# Substitutions in a nanobody against a DUF4176 protein

The starting design was a 126-residue nanobody (VHH) modelled against a DUF4176 domain-containing protein from Allobaculum stercoricanis. All structures and binding effects described here were computed, not observed experimentally.

Target: MKDFLPLGTIVTLKGGSKRVMIVGRLQQETNNQMIYDYSAVCWPEGMIDSKQVYLFNHEDLAMIWFIGYQDQEEFEVRASLERECSKLNRQSTSL

Starting design: QVQLVESGGGLVQAGGSLRLSCAVSGRTVSDYGIGWFRQAPGKEREFVAGINRNDGSTYVADSAKGRFTISRDNAKNSVYLQMDSLKPEDTALYYCAATITAAVGALENENMYDYWGQGTQVTVSS

Predicted starting complex, target first:
């Protein structure tokens, strides 16, 4: 089961040193139907341009600089996302 | 820390072929999406071809479709741009670039690329 990071988490990815802030989870890229664990924007610039959004998976993470805010509402959403992720993995595996 | 070095440019007659190489050092090439861009004198830099880091799917700009092929060789830590049926309009400085995003749709967007090579000149004579 994948353990999603909360929104607002600041990370670096393997191969890079630019920090990005997670703004979405279980995100689909519209044109190719691929689903990514995270969407993020540049830190500290934010979403300057809607086309400057990073998409990546949990396995791409290198370092966590800050963990976003977590409360009961976030835990409930995270549990729902983990269930959705498990359903997608079973569908992918059964094919 | 990661470095990209292009090679294989040169002078070629129209209709000829060249293979450009993008050698990656410092990091593993498969950690990146790799794109080739080109810039002719007086023009804006434009996307030519790219290869996605995760699934290795390839994308070629309309101006180069059917003529250019991009490939990756993990053993040599390199990406190649095979250019066939070259035209004088292909004359440009060619750059390879690397992006850390896994997004397929980002390959054409030069602003998503954090690491760039120095460029290699391709000149196609008539």

Numbering runs sequentially along each chain, without an antibody scheme. The binder's CDR3 lay along a target strand: Ile100, Thr101 and Met112 touched target Tyr54, and Ala102 paired backbone to backbone with target Leu55. Binder Arg27, Tyr32 and Tyr115 gathered at the target's Gly15 loop, while CDR2 Arg53 formed a salt bridge with target Asp60.

Each variant was built from and compared with the template, meaning the best design so far. All substitutions were in the binder.

## 1. Tyr32Phe + Arg53Lys

For binding to the target, Tyr32Phe + Arg53Lys was predicted to be harmful. In the template, CDR1 Tyr32 hydrogen-bonded to the backbone of target Gly15, and Arg53 paired with target Asp60. Phenylalanine lacks the hydroxyl and lysine offers fewer bonding geometries, but the variant could not be placed reliably, leaving the cause uncertain.

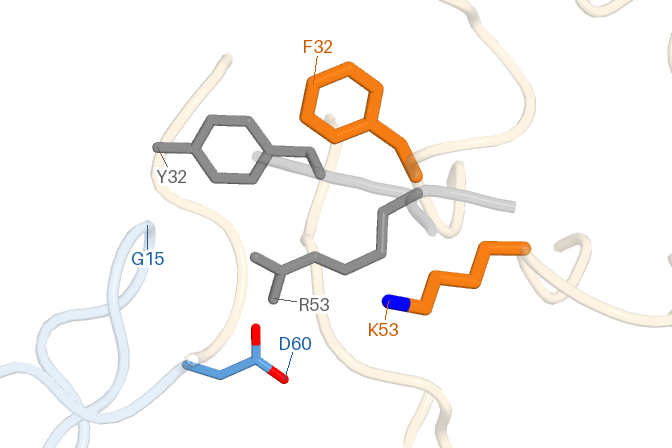
Tyr32Phe + Arg53Lys near target Gly15 and Asp60, with old side chains gray, new ones orange and target residues blue. The close-ups each come from a single predicted structure, whose polar contacts are dashed; only those that persist from model to model count as bonds in the text.

## 2. Arg27His + Tyr32Leu

The modelled interaction of Arg27His + Tyr32Leu lost strength against the template. Both original CDR1 residues rested on target Gly15. Shorter side chains may have failed to reach it, although no dependable binding mode emerged to show this.

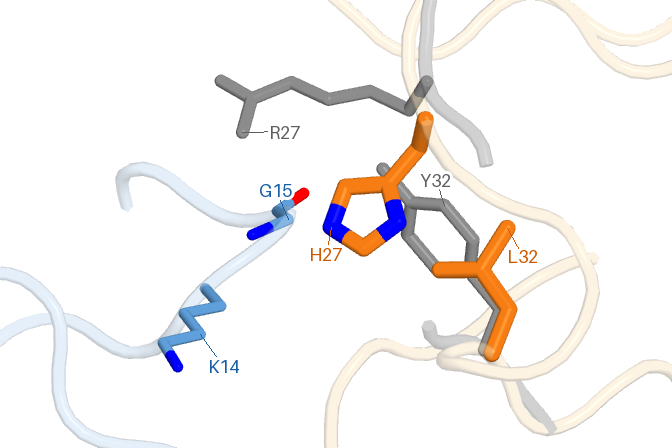
Arg27His + Tyr32Leu overlaid on the template's pose, near target Lys14 and Gly15.

## 3. Tyr115His

Predicted binding was essentially unaffected by Tyr115His. Late in CDR3, histidine preserved the hydrogen bond to the target's Gly15 backbone but gave up contact with Gly16, while binder Met112 gained contact with target Val53. A smaller polar ring apparently sufficed. The template was retained.

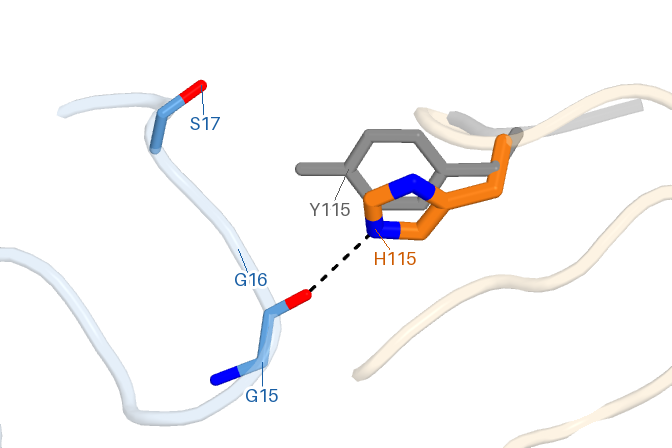
Tyr115His beside target Gly15, Gly16 and Ser17.

## 4. Tyr32Ser + Asp114Leu

Computed binding strength for Tyr32Ser + Asp114Leu seemed lower than for the template. Serine kept a hydroxyl but lacked the ring that had carried it to target Gly15, and leucine replaced a CDR3 aspartate that only grazed target Tyr54. The variant's placement was too uncertain to implicate either.

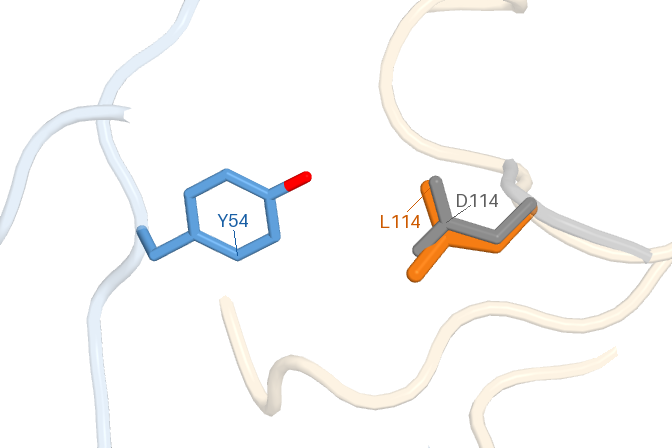
Asp114Leu overlaid on the template's pose, near target Tyr54.

## 5. Asn54Asp + Val104Ile

Asn54Asp + Val104Ile was predicted to bind the target far better. CDR2 Asn54 had made no lasting contact, whereas aspartate touched target Met34 and hydrogen-bonded to Tyr36. In CDR3, the longer Ile104 kept valine's backbone hydrogen bond to target Glu29 and added packing against Glu29, Asn31 and Asn32. Binder Asp55 also gained a hydrogen bond to target Asn32.

Both substitutions plausibly engaged underused surface, though their contributions were not separated. This variant became the template.

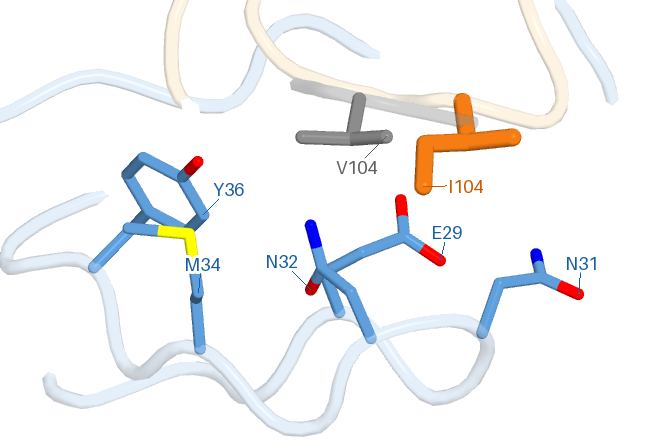
Val104Ile with target Glu29, Asn31, Asn32, Met34 and Tyr36.

## 6. Asp54Glu + Gly105Ser

Asp54Glu + Gly105Ser was expected to bind less tightly than the template. The longer glutamate still touched target Tyr36 but lost its hydrogen bond there and its contact with Met34. CDR3 Ser105 bonded to target Glu29, which glycine had only brushed, yet binder Ile104 lost packing and Asp55 lost its bond to target Asn32. The new bonds apparently did not repay these losses.

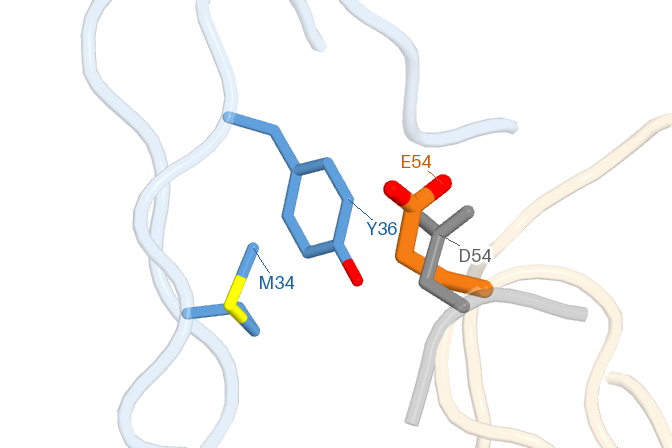
Asp54Glu beside target Met34 and Tyr36.

## 7. Arg27Gly + Asp114Phe

Arg27Gly + Asp114Phe was very harmful to predicted binding. Glycine removed the side chain lying against target Gly15, and phenylalanine put a bulky ring where aspartate had skimmed target Lys18. Either could have mattered, since no trustworthy complex was obtained.

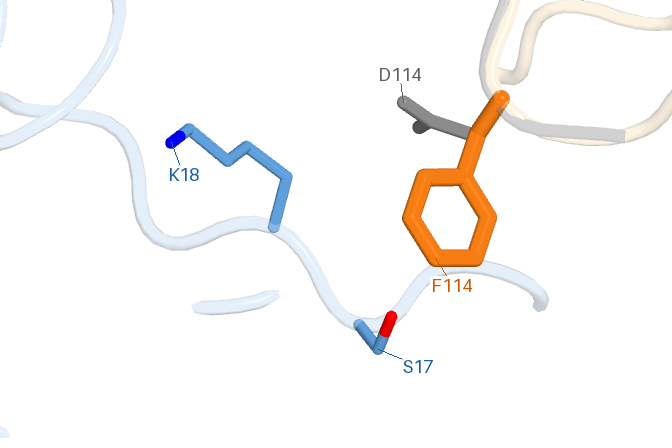
Asp114Phe overlaid on the template's pose, near target Ser17 and Lys18.

## 8. Ile100Val

With Ile100Val, the computed interaction gained strength over the template. Valine, one carbon smaller, still packed against target Leu13 and Tyr54. Elsewhere in CDR3, Glu108, Asn109 and Asp114 gained contacts with target Lys51, Gln52 and Gly16, respectively, while Tyr115 left Gly16. The smaller side chain may have let the loop settle more closely. This variant became the template.

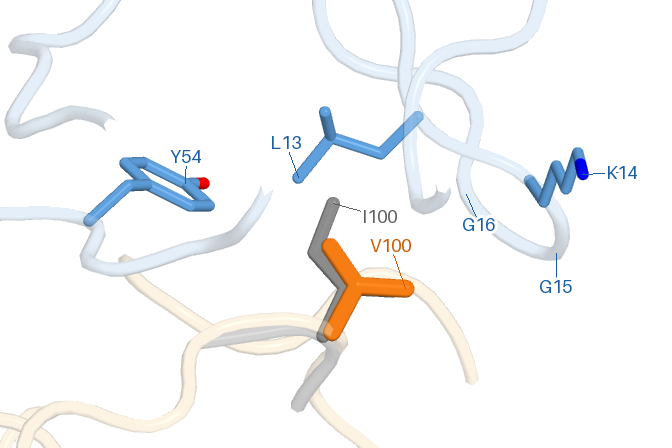
Ile100Val among target Leu13, Gly15 and Tyr54.

## 9. Val100Leu

Modelled binding was diminished by Val100Leu. Leucine touched target Leu13 and Gly15 but lost Tyr54. Binder Tyr115 returned to target Gly16, while Asp114 lost both that contact and a hydrogen bond to the target's Ser17 backbone. With isoleucine also trailing valine, the site seemed to prefer a compact hydrophobic group.

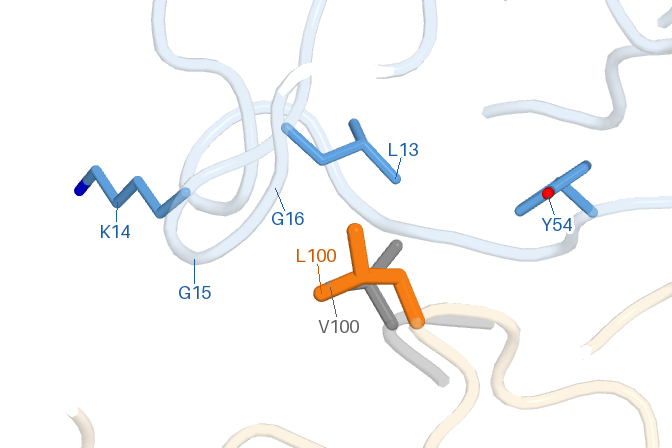
Val100Leu among target Leu13, Gly15 and Tyr54.

## 10. Thr101Ile + Tyr115Arg

Predicted binding strength for Thr101Ile + Tyr115Arg was far lower than for the template. Thr101 had hydrogen-bonded to the backbone of target Val53 and Leu55, and Tyr115 to that of Gly15. Isoleucine removed a hydroxyl and arginine exchanged a ring for a flexible cation, but an unreliable pose left any explanation tentative.

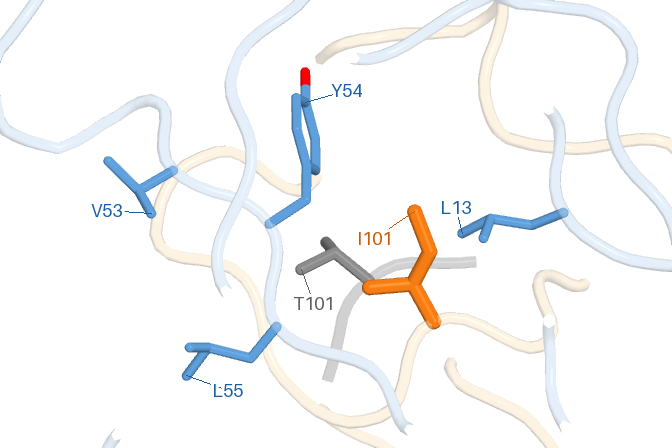
Thr101Ile near target Val53, Tyr54 and Leu55.

## 11. Ala103Asn + Asp114Ala

Ala103Asn + Asp114Ala bound the target far worse in the prediction. Asn103 kept alanine's contact with target Leu55 and bonded to the Val53 backbone, but binder Thr101 lost its own bond there. Ala114 abandoned target Gly16 and Ser17, and binder Glu108 lost a salt bridge to target Lys51. The new bond seemed poor compensation for this wider disruption.

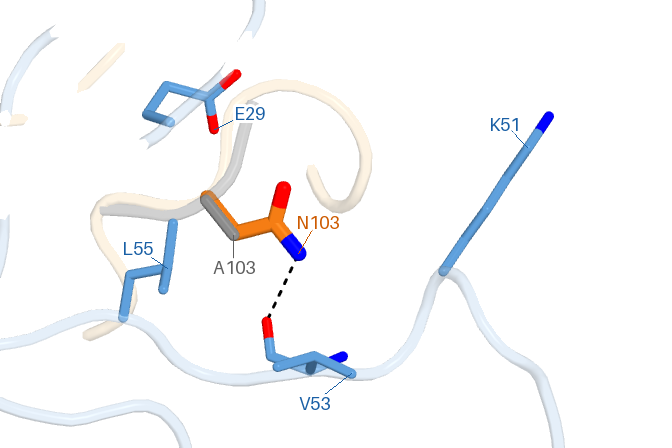
Ala103Asn near target Lys51, Val53 and Leu55.

## 12. Asn109Ser + Tyr115His

Asn109Ser + Tyr115His was expected to bind more tightly than the template. Serine still touched target Gln52, and histidine still bonded to the target's Gly15 backbone, so the contacts did not explain the gain. Tyr115His alone had been neutral, hinting at a role for serine, but that was on an earlier template. Both substitutions were carried forward.

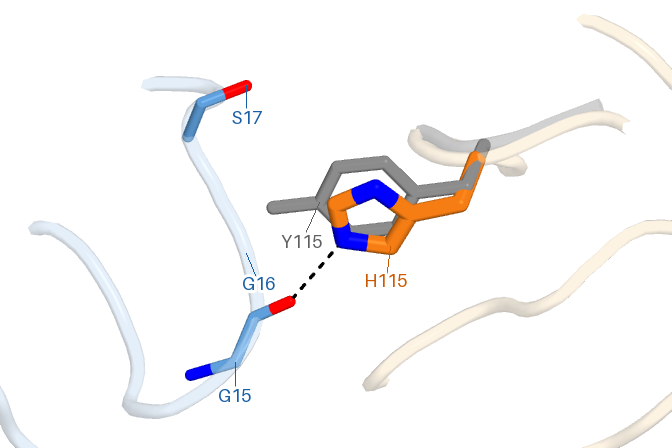
Tyr115His beside target Gly15, Gly16 and Ser17.

## 13. Thr101Ser

For predicted binding, Thr101Ser was inconsequential. Serine kept the hydrogen bonds to the backbone of target Val53 and Leu55, and the packing against Tyr54. This suggested that the shared hydroxyl mattered more than threonine's methyl group. The template kept threonine.

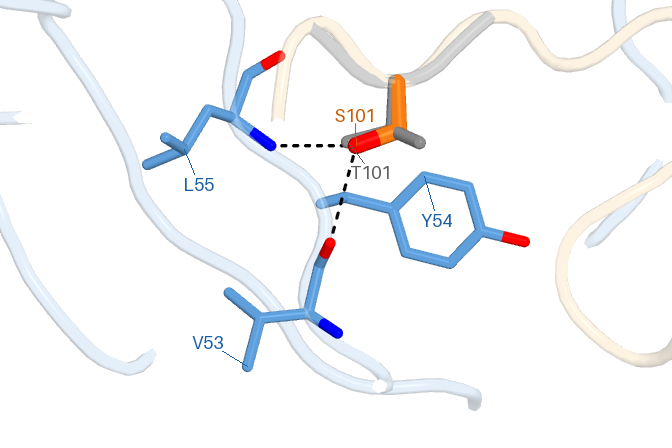
Thr101Ser along target Val53, Tyr54 and Leu55.

## 14. Asp54Tyr + Gly105Ser

The modelled interaction of Asp54Tyr + Gly105Ser lost considerable strength. The binder's new tyrosine reached target Asn57 and Asp60 and still touched Tyr36, but gave up aspartate's bond to Tyr36 and contact with Met34. Ser105 again bonded to target Glu29, while binder Asp55 and Ile104 lost contacts. Both variants that enlarged residue 54 also carried Gly105Ser, so either change could have unsettled this patch.

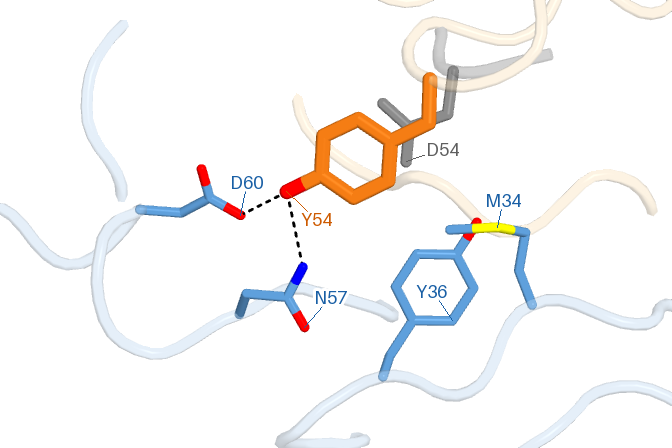
Asp54Tyr among target Met34, Tyr36, Asn57 and Asp60.

## 15. Asp55Pro + Thr101Pro

Computed binding was greatly diminished by Asp55Pro + Thr101Pro. Pro55 lost aspartate's hold on target Asn32. Pro101 touched target Leu13 and Tyr54 but no longer bonded to the strand's backbone, and binder Arg27 and Asp54 also lost contacts. Proline cannot donate hydrogen bonds and restricts the backbone, which probably outweighed small gains at binder Val100 and Met112.

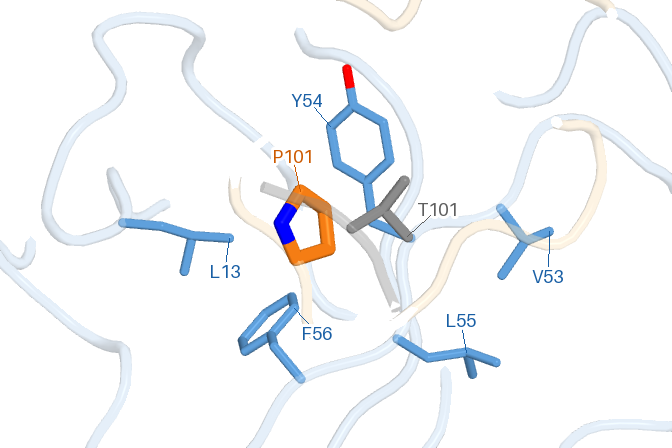
Thr101Pro near target Leu13, Val53, Tyr54 and Leu55.

## 16. Asp114His

Predicted binding strength for Asp114His was lower than for the template. Histidine lay against target Lys18, giving up aspartate's contact with Gly16 and hydrogen bond to the Ser17 backbone. This single substitution suggested that a short carboxylate suited the loop, perhaps helped by the lysine's positive charge.

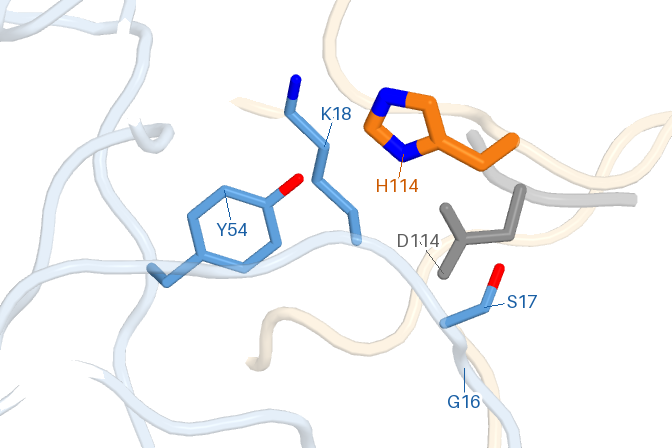
Asp114His beside target Gly16, Ser17 and Lys18.

## 17. Met112Leu + Asp114Thr

Met112Leu + Asp114Thr was predicted to bind far worse. Flexible methionine had spanned target Gln52, Val53 and Tyr54, whereas branched leucine missed Val53. Thr114 lost the bond to target Ser17 and scarcely reached the loop, and binder Ser109 left target Gln52. CDR3 appeared to have loosened at both sites.

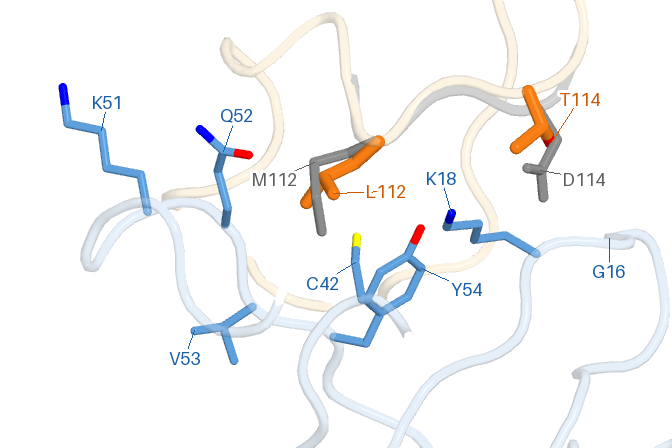
Met112Leu + Asp114Thr near target Gly16, Lys18, Gln52, Val53 and Tyr54.

## The resulting design

Variant 12 was the best overall, carrying Asn54Asp + Ile100Val + Val104Ile + Asn109Ser + Tyr115His. Its interface was modelled with confidence, and its predicted binding far exceeded that of the starting design.

Final design: QVQLVESGGGLVQAGGSLRLSCAVSGRTVSDYGIGWFRQAPGKEREFVAGINRDDGSTYVADSAKGRFTISRDNAKNSVYLQMDSLKPEDTALYYCAATVTAAIGALESENMYDHWGQGTQVTVSS

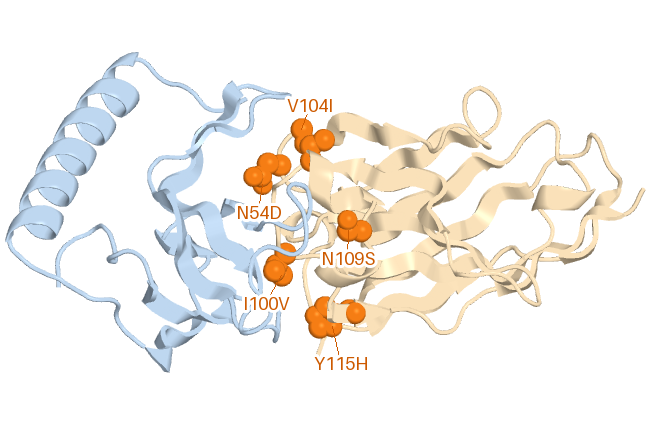
The final complex, with the target pale blue, the binder pale orange and side chains that differ from the start as orange spheres.

## What the predictions favored

Along the target strand at Tyr54 and Leu55, the predictions favored a compact valine at binder position 100 and a small hydroxyl side chain at 101, with Ala102 pairing through its backbone and Ala103 and Met112 packing alongside. At the target's Gly15 loop, they favored hydrogen bonds to the backbone from Tyr32, Asp114 and either tyrosine or histidine at 115, with Arg27 resting nearby.

The large gain came from binder Asp54 and Ile104 together, covering the target from Glu29 to Tyr36 with support from Asp55. Binder Arg53 and Glu108 supplied salt bridges to target Asp60 and Lys51, and Ser109 touched target Gln52.

Leucine or isoleucine at 100 and histidine at 114 were individually disfavored. Evidence against altering CDR1, enlarging residues 54, 103 or 105, replacing Met112 or introducing prolines came only from paired substitutions. Above all, the predictions discouraged trading an established network of contacts for a new hydrogen bond.